Target, a barstar (barnase inhibitor) domain-containing protein from Gandjariella thermophila: MPSPPLLHARSVPYLVDEVNLAELRRYLDEARANVVEVDMAGATSVSDVIGAVRQALPFPEWCGLSWDSVEDAFEEIREAWRFPLVLILRGLPDLLRDRTHLGLETVIRFNSLEESFSLAGDQFVVVYAGTAWS

Starting minibinder: MSKKIKVKVEIDMPTDMKPPLLFAKALKKYYEERFDLTESFINVRETAVLEEGGWKNYRYIVDVEVEND

The predicted pose of the binder on its target:
């Protein structure tokens, strides 16, 4: 059975409007994906972003709140997370508007992480849910 | 003394959403600030419709060209 297109390895950001989240959740439930939702609204730093994700997904205790530390922890993260995994991240529109560098870095770094999982054979997809994308 | 930076970013989203202008504006602001440039061009265009199982997505290309004359 082919996987739904959203669950294929992706190399580009996926944006969804919050009004469509209910339909997306039903789609992912039918595909039996593991879904984790994280709200990074109010984040002012990389550590806030990573800290928000860490509250919903397991990281090794030695893993710091930096992208470098996450990269160092990659193999332990792979062993702890359950796949296929979809991470729905809320709050990106405000970051893009108000903390533009943080918002763009977040997207770039999660895209790099998605690629790393894809190369390792894991299905990890990040979806950015928000409003006012246009 | 012109600097010219071209950046292409691809973005996927459901077909019932409008082009991601917020993302395009963020890219423009980022590159203008990072390279201290005052002129830029943003082009947002759809390049593909991806469909499977009734779920349709657009792929947008956001082209940012930043130039300081």
């Amino acid at each position: 059975m082919p996987s739904p297109p959203l669950l294929h390895a992706r190399s580009v950001p996926y944006l969804v409007d919050e009004v469509n989240l209910a339909e997306l959740r039903r789609y992912l439930d039918e595909a039996r994906a593991n879904v984790v939702e994280v709200d990074m609204a109010g984040a002012t730093s990389v550590s806030d972003v990573i800290g928000a994700v860490r509250q919903a997904l397991p990281f090794p205790e030695w893993c710091g709140l930096s992208w470098d530390s996450v990269e160092d922890a990659f193999e332990e993260i792979r062993e702890a997370w359950r796949f296929p995994l979809v991470l729905i991240l809320r709050g990106l529109p405000d970051l893009l508007r108000d903390r533009t560098h943080l918002g763009l870095e977040t997207v770039i770094r999660f895209n790099s992480l998605e690629e790393s999982f894809s190369l390792a054979g894991d299905q990890f997809v990040v979806v950015y849910a928000g409003t006012a994308w246009s | 003394m012109s600097k010219k930076i071209k950046v292409k970013v691809e973005i996927d989203m459901p077909t019932d959403m409008k082009p991601p202008l917020l993302f395009a504006k963020a890219l423009k602001k980022y590159y203008e600030e990072r390279f201290d440039l005052t002129e830029s061009f943003i082009n947002v265009r759809e390049t593909a419709v991806l469909e499977e199982g009734g779920w349709k997505n657009y792929r947008y290309i956001v082209d940012v060209e930043v130039e300081n004359d």

The site had two main parts. The binder's first strand paired with the target's backbone at P13 and L15, beside R10 and Y14. Its first helix lay against the target's L96, T100, H101, L104 and V107 and reached W133 near the chain's end. All structures and outcomes here were computed, so every statement about binding is a prediction from a modeled interface, not a measurement.

The first trial was R59P, in the binder's third strand, where arginine touched the target's V12 and sat near the like-charged R10. It scored far below the starting design, and no reliable complex emerged. Proline lacks a backbone amide hydrogen and probably disrupted the strand, outweighing any relief of charge repulsion.

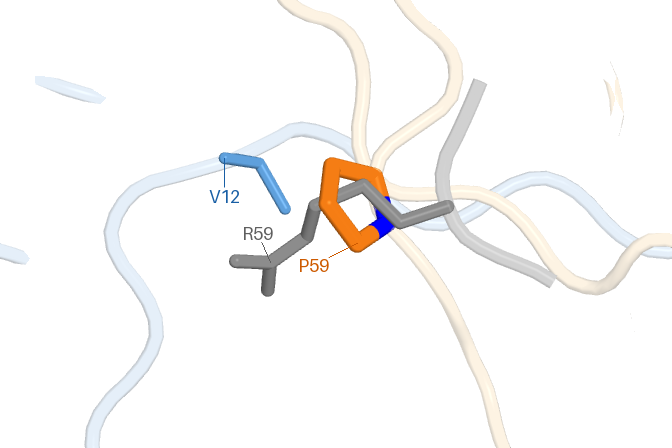
R59P near target V12, laid onto the earlier pose, with the old side chain gray, the new one orange and target residues blue. Here and below, any dashes link polar atoms that lie close in one sampled model; some don't hold up in repeat predictions, and the text doesn't count them.

M13V/D16N replaced a strand methionine resting on the target's L15 and a loop aspartate hydrogen-bonded to its N20. Predicted affinity was essentially unchanged, and the starting design stayed. Valine still met L15, but asparagine only grazed N20, and the salt bridge from binder D12 to target R10 disappeared. Binder P14 gained contacts, perhaps offsetting those losses.

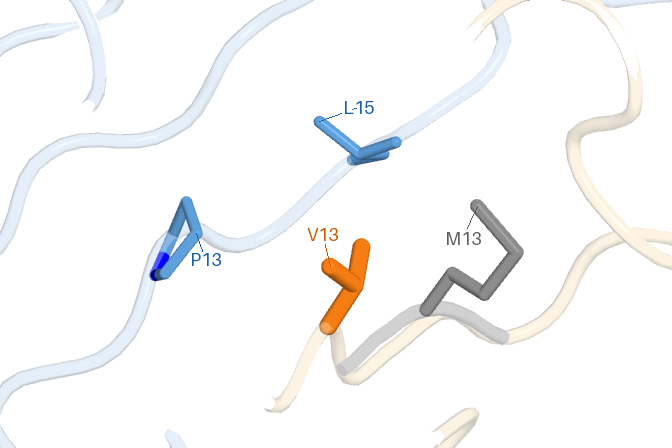
M13V beside target P13 and L15, with the old binder laid onto the new pose.

Y30L changed a helix tyrosine lying against the target's H101 and L104. The predicted effect was strongly negative, and the complex could not be modeled with confidence. A purely hydrocarbon side chain may be a poor neighbor for the polar histidine.

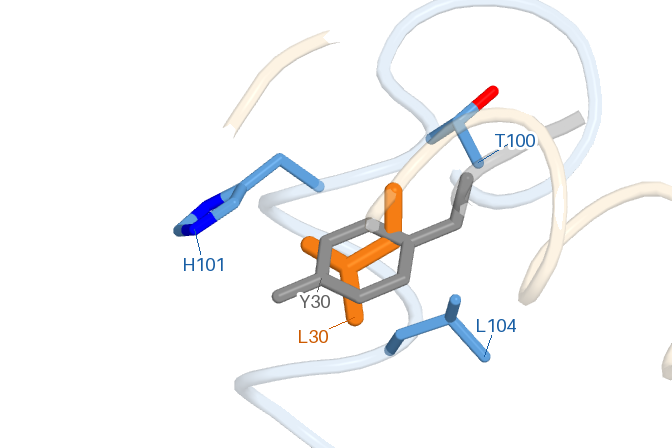
Y30L with target T100, H101 and L104.

In M13L/E52S, the old residues touched the target's L15 and P5, respectively. The pair was computed to be unfavorable. Leucine shifted to target P13, serine found no lasting partner, and binder D12 lost its salt bridge and its backbone hydrogen bonds to the target. Weakened strand pairing could explain the result, though neither replacement can be singled out.

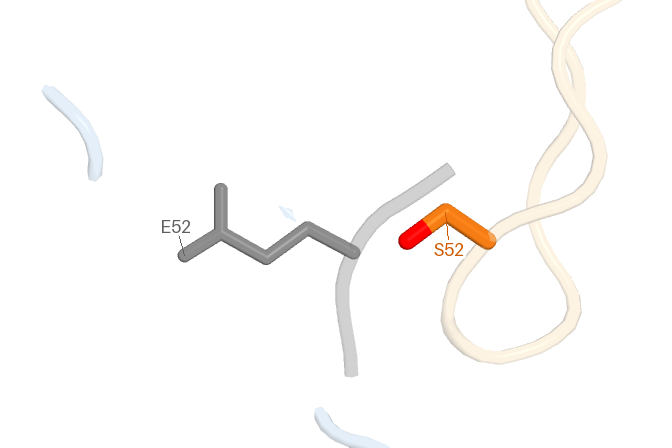
E52S, with the old binder laid onto the new pose and no target residue close enough to draw.

M13E/E33A combined another change beside target L15 with removal of a helix glutamate that brushed target H101. It scored below the starting design and gave no dependable pose. A charge next to leucine may have been costly, but E33A could also have contributed.

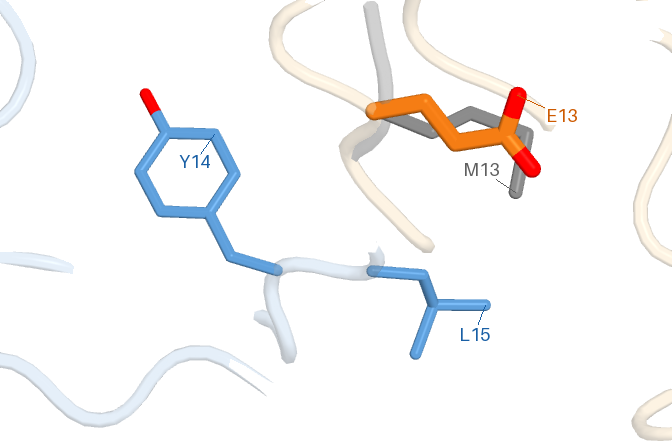
M13E near target Y14 and L15.

L21T/Y30E altered two positions in the binder's helix. L21 touched the target's S134 and made a backbone hydrogen bond to W133, while Y30 lay against H101 and L104. Predicted affinity was higher, and this became the best design so far. Threonine kept the backbone bond, and glutamate kept both of tyrosine's contacts while adding a hydrogen bond to H101. That bond is a plausible source of the gain, although threonine, which suits helix starts, may share the credit.

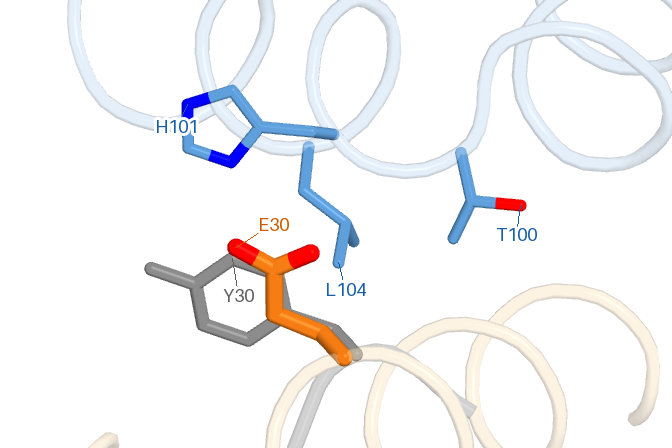
Y30E with target T100, H101 and L104.

Next came A26R, at a helix alanine nestled against the target's L96 and L104. It was computed to be highly unfavorable, with no trustworthy binding pose. There was probably no room for a long, charged side chain between the helix and these leucines.

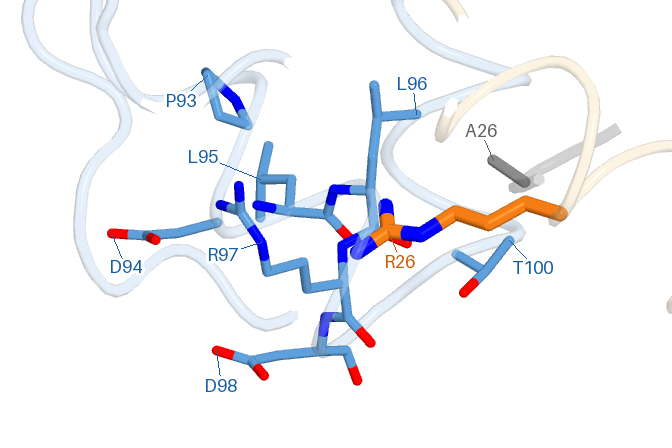
A26R laid onto the earlier pose, near target P93, L96, R97 and T100.

L22F/A26V enlarged the same alanine along with L22, which sat among the target's P93, L96, R97 and W133. The variant scored far below the best design so far, and its placement was uncertain. Added bulk at a close-fitting surface was the likely problem, whether from one replacement or both.

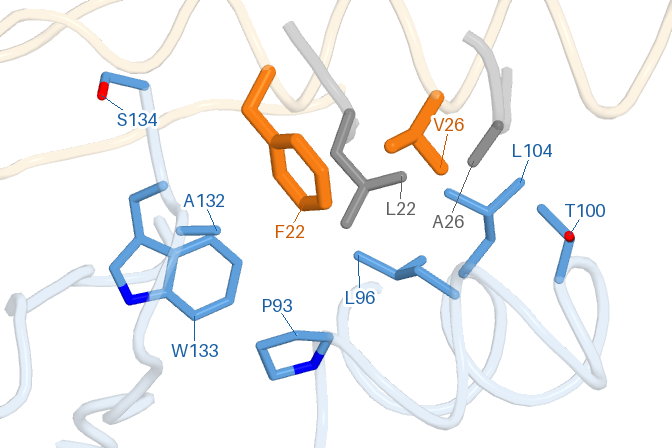
L22F/A26V with target P93, L96, L104 and W133.

M13V was then tried alone, again replacing the methionine against target L15. The predicted effect was positive, and it was carried forward with L21T/Y30E. Valine only skimmed L15, and binder F23 lost contact with target L96, so the contacts did not explain the gain. Valine's preference for strands may have steadied the pairing edge. Its earlier neutral result had come with D16N and without the helix replacements.

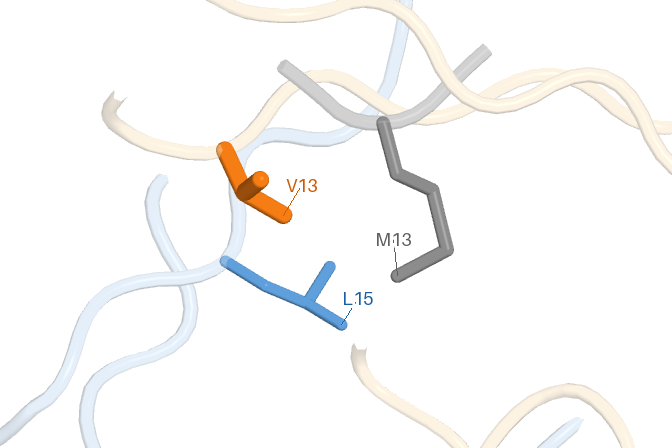
M13V beside target L15, with the old binder laid onto the new pose.

I11V/T15S trimmed a strand isoleucine touching the target's P13 and L15, and a loop threonine with no persistent partner. It scored level with the best design so far and was not kept. Valine preserved both contacts and serine stayed free, suggesting that neither lost methyl group mattered much.

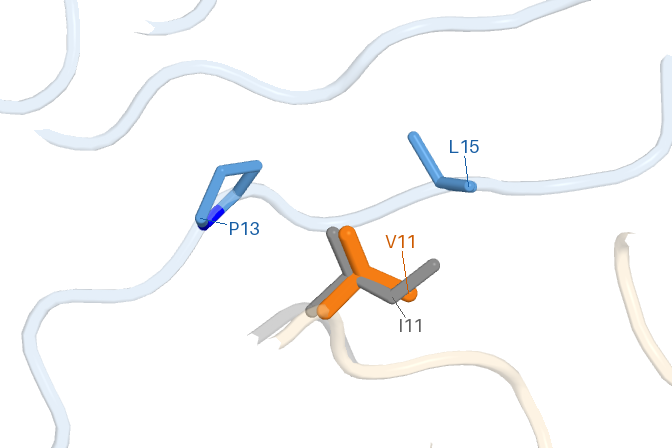
I11V with target P13 and L15.

E30D shortened the glutamate that hydrogen-bonded to target H101 and touched L104. Predicted affinity hardly moved, so glutamate stayed. Aspartate made the same interactions, which suggested that the carboxylate mattered more than its reach.

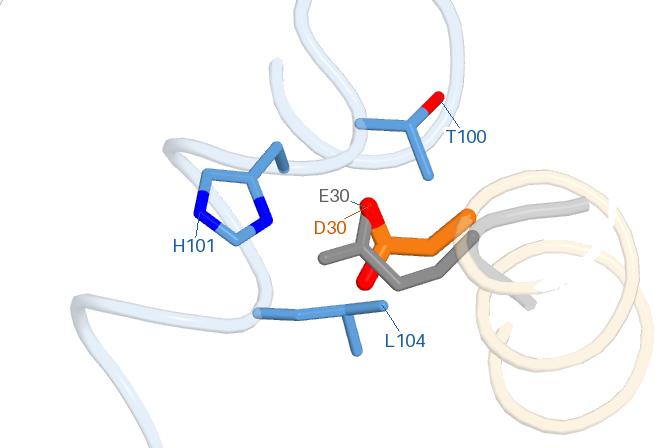
E30D with target T100, H101 and L104.

E10N/P19A changed a strand glutamate at the fringe of the target's V12 and P13, and a loop proline whose backbone bonded to its S134. The pair was computed to be neutral and was set aside. Asparagine remained peripheral and alanine kept the hydrogen bond, which evidently did not require the proline ring.

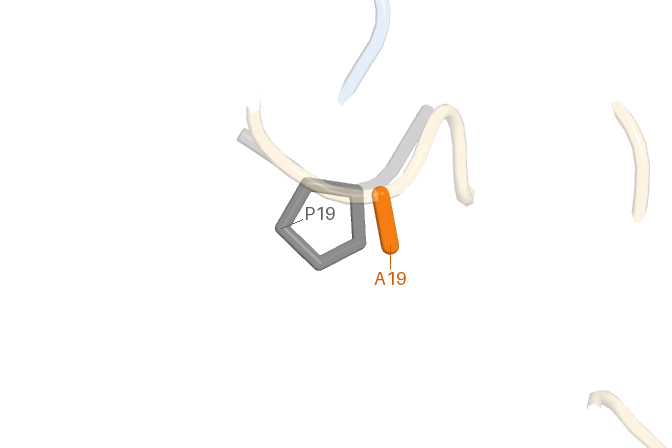
P19A, with no target residue close enough to draw.

D12S replaced an aspartate that formed a salt bridge with the target's R10, touched V12 and Y14, and paired through its backbone with P13 and L15. The predicted effect was negligible, and aspartate was retained. Serine gave up the salt bridge but preserved the backbone bonds and the Y14 contact. The strand pairing therefore seemed more important than the charge pair.

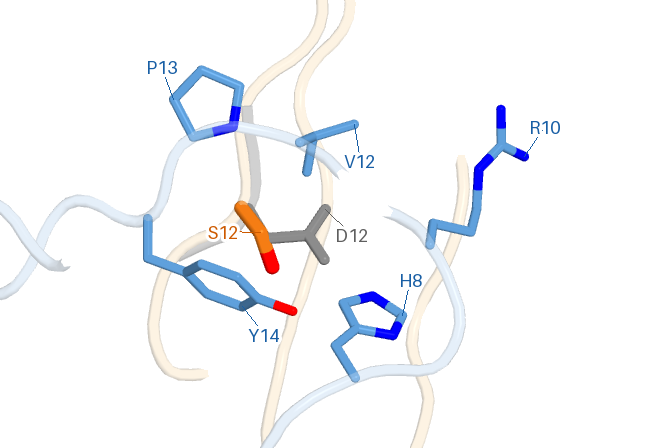
D12S with target R10, V12, P13 and Y14.

G53N added a side chain to a binder loop lying loosely by the target's P2, S3 and P5. It scored about the same as the best design so far, which stood. Asparagine settled against P5, but this peripheral contact apparently added little.

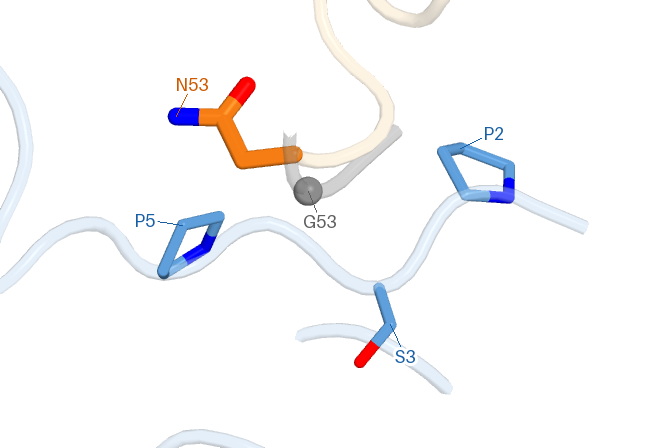
G53N with target P2, S3 and P5.

E10D/L22F paired a change at the glutamate grazing target V12 and P13 with another at the leucine among target P93, L96, R97 and W133. Predicted affinity was much lower. Both new residues kept the old contacts, but binder A26 lost touch with target L104, as though the ring had nudged the helix. L22F had now appeared in two large drops, making it the likelier cause, though it was never tested alone.

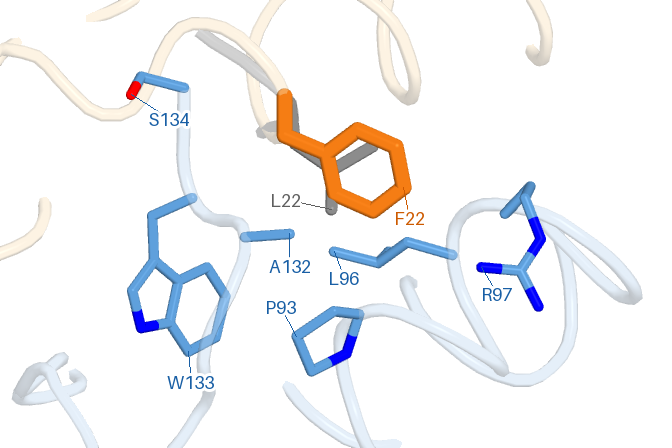
L22F with target P93, L96, R97 and W133.

W55L replaced a third-strand tryptophan that by this stage spanned the target's P2, L6, Y14 and V16. The replacement was computed to be unfavorable. Leucine touched only target Y27, and new contacts from binder P14 and N57 to target Y14 did not compensate. The smaller side chain probably could not cover so broad a hydrophobic patch.

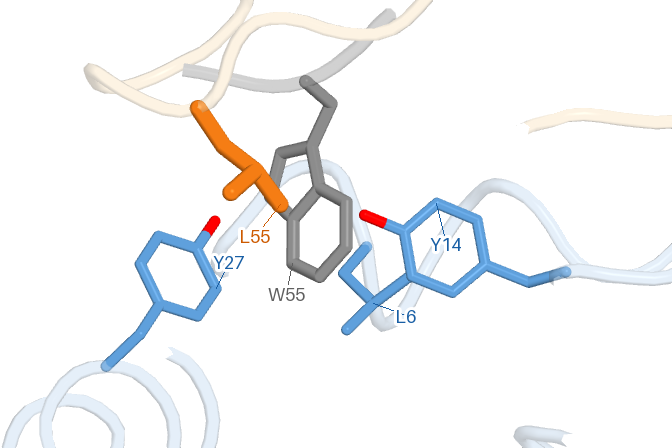
W55L with target L6, Y14 and Y27, the old binder laid onto the new pose.

G54Y changed the neighboring loop glycine, which lay just within reach of target P2. It scored below the best design so far. Tyrosine met the target's P2 and P4, while binder W55 lost P2, a loss that had been harmless in other trials. The loop may instead have needed glycine's backbone flexibility.

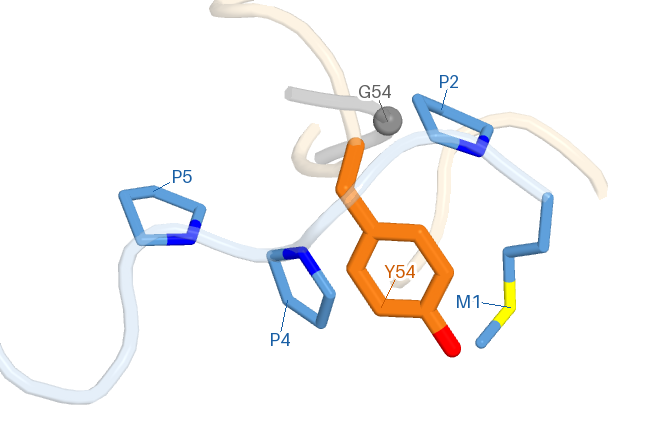
G54Y with target M1, P2, P4 and P5.

L27Q/W55Y altered a helix leucine against the target's L104 and the tryptophan over its P2, L6, Y14 and V16. The predicted effect was sharply negative, leaving no convincing pose. Putting a polar group against leucine and shrinking the aromatic ring may have weakened both parts of the site, but their effects could not be separated.

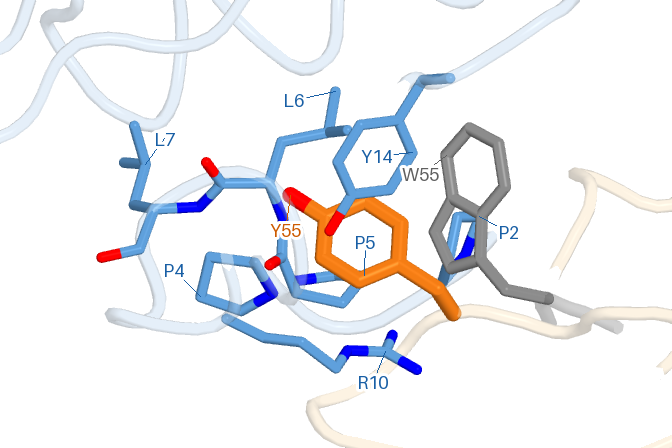
W55Y laid onto the earlier pose, near target P2, L6, R10 and Y14.

In I11L/K29Y, the strand isoleucine touched the target's P13 and L15, while the helix lysine hydrogen-bonded to its T100 and the backbone of R97. Predicted affinity fell far lower. Leucine lost L15, and tyrosine lay against T100 without either hydrogen bond. Either loss could have been responsible.

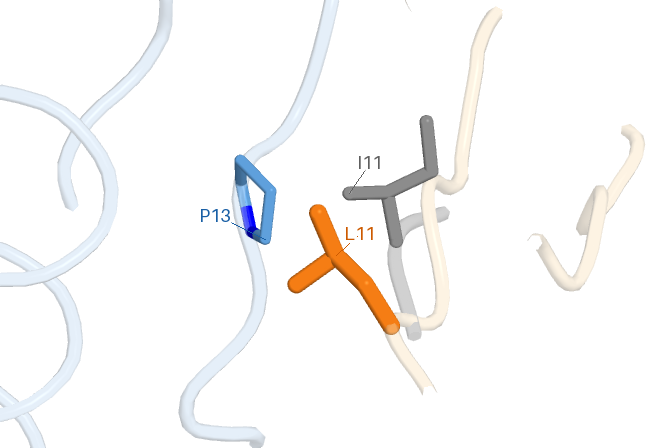
I11L beside target P13, with the old binder laid onto the new pose.

The best design overall carried M13V/L21T/Y30E. It scored far above the starting design, with a confidently predicted interface.

Final sequence: MSKKIKVKVEIDVPTDMKPPTLFAKALKKEYEERFDLTESFINVRETAVLEEGGWKNYRYIVDVEVEND

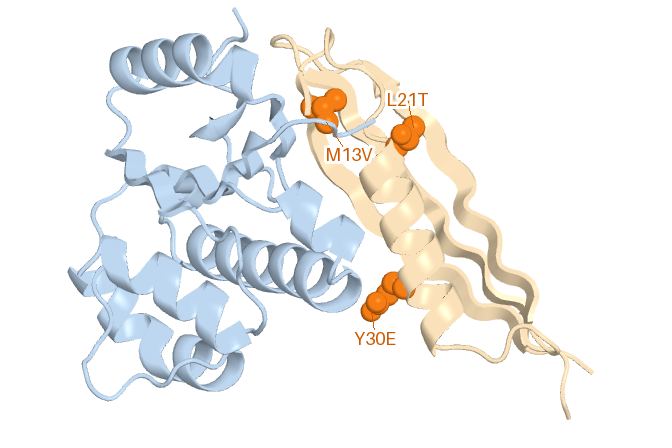
The final complex, with the target pale blue, the binder pale orange and the side chains that differ from the start as orange spheres.

For this target, the predictions favored an intact binder strand pairing through position 12 with the target's P13 and L15, flanked by beta-branched residues: isoleucine or valine at 11 and valine at 13. The salt bridge to target R10 was dispensable. On the binder's helix, they favored a close hydrophobic fit of L22, a small A26 and L27 against the target's L96, L104 and W133, with F23 alongside. Polar partners suited the rim: K29 for the target's T100 and R97 backbone, and glutamate or aspartate at 30 for its H101. The best design also had threonine at 21, bonded through its backbone to target W133, and kept the broad W55 over target L6, Y14 and V16.

The predictions argued against proline at binder position 59, leucine at 30 or 55, arginine at 26 and tyrosine in place of G54. Less certainly, because the evidence came from paired replacements, they also disfavored extra bulk at 22 and the loss of L27 or K29.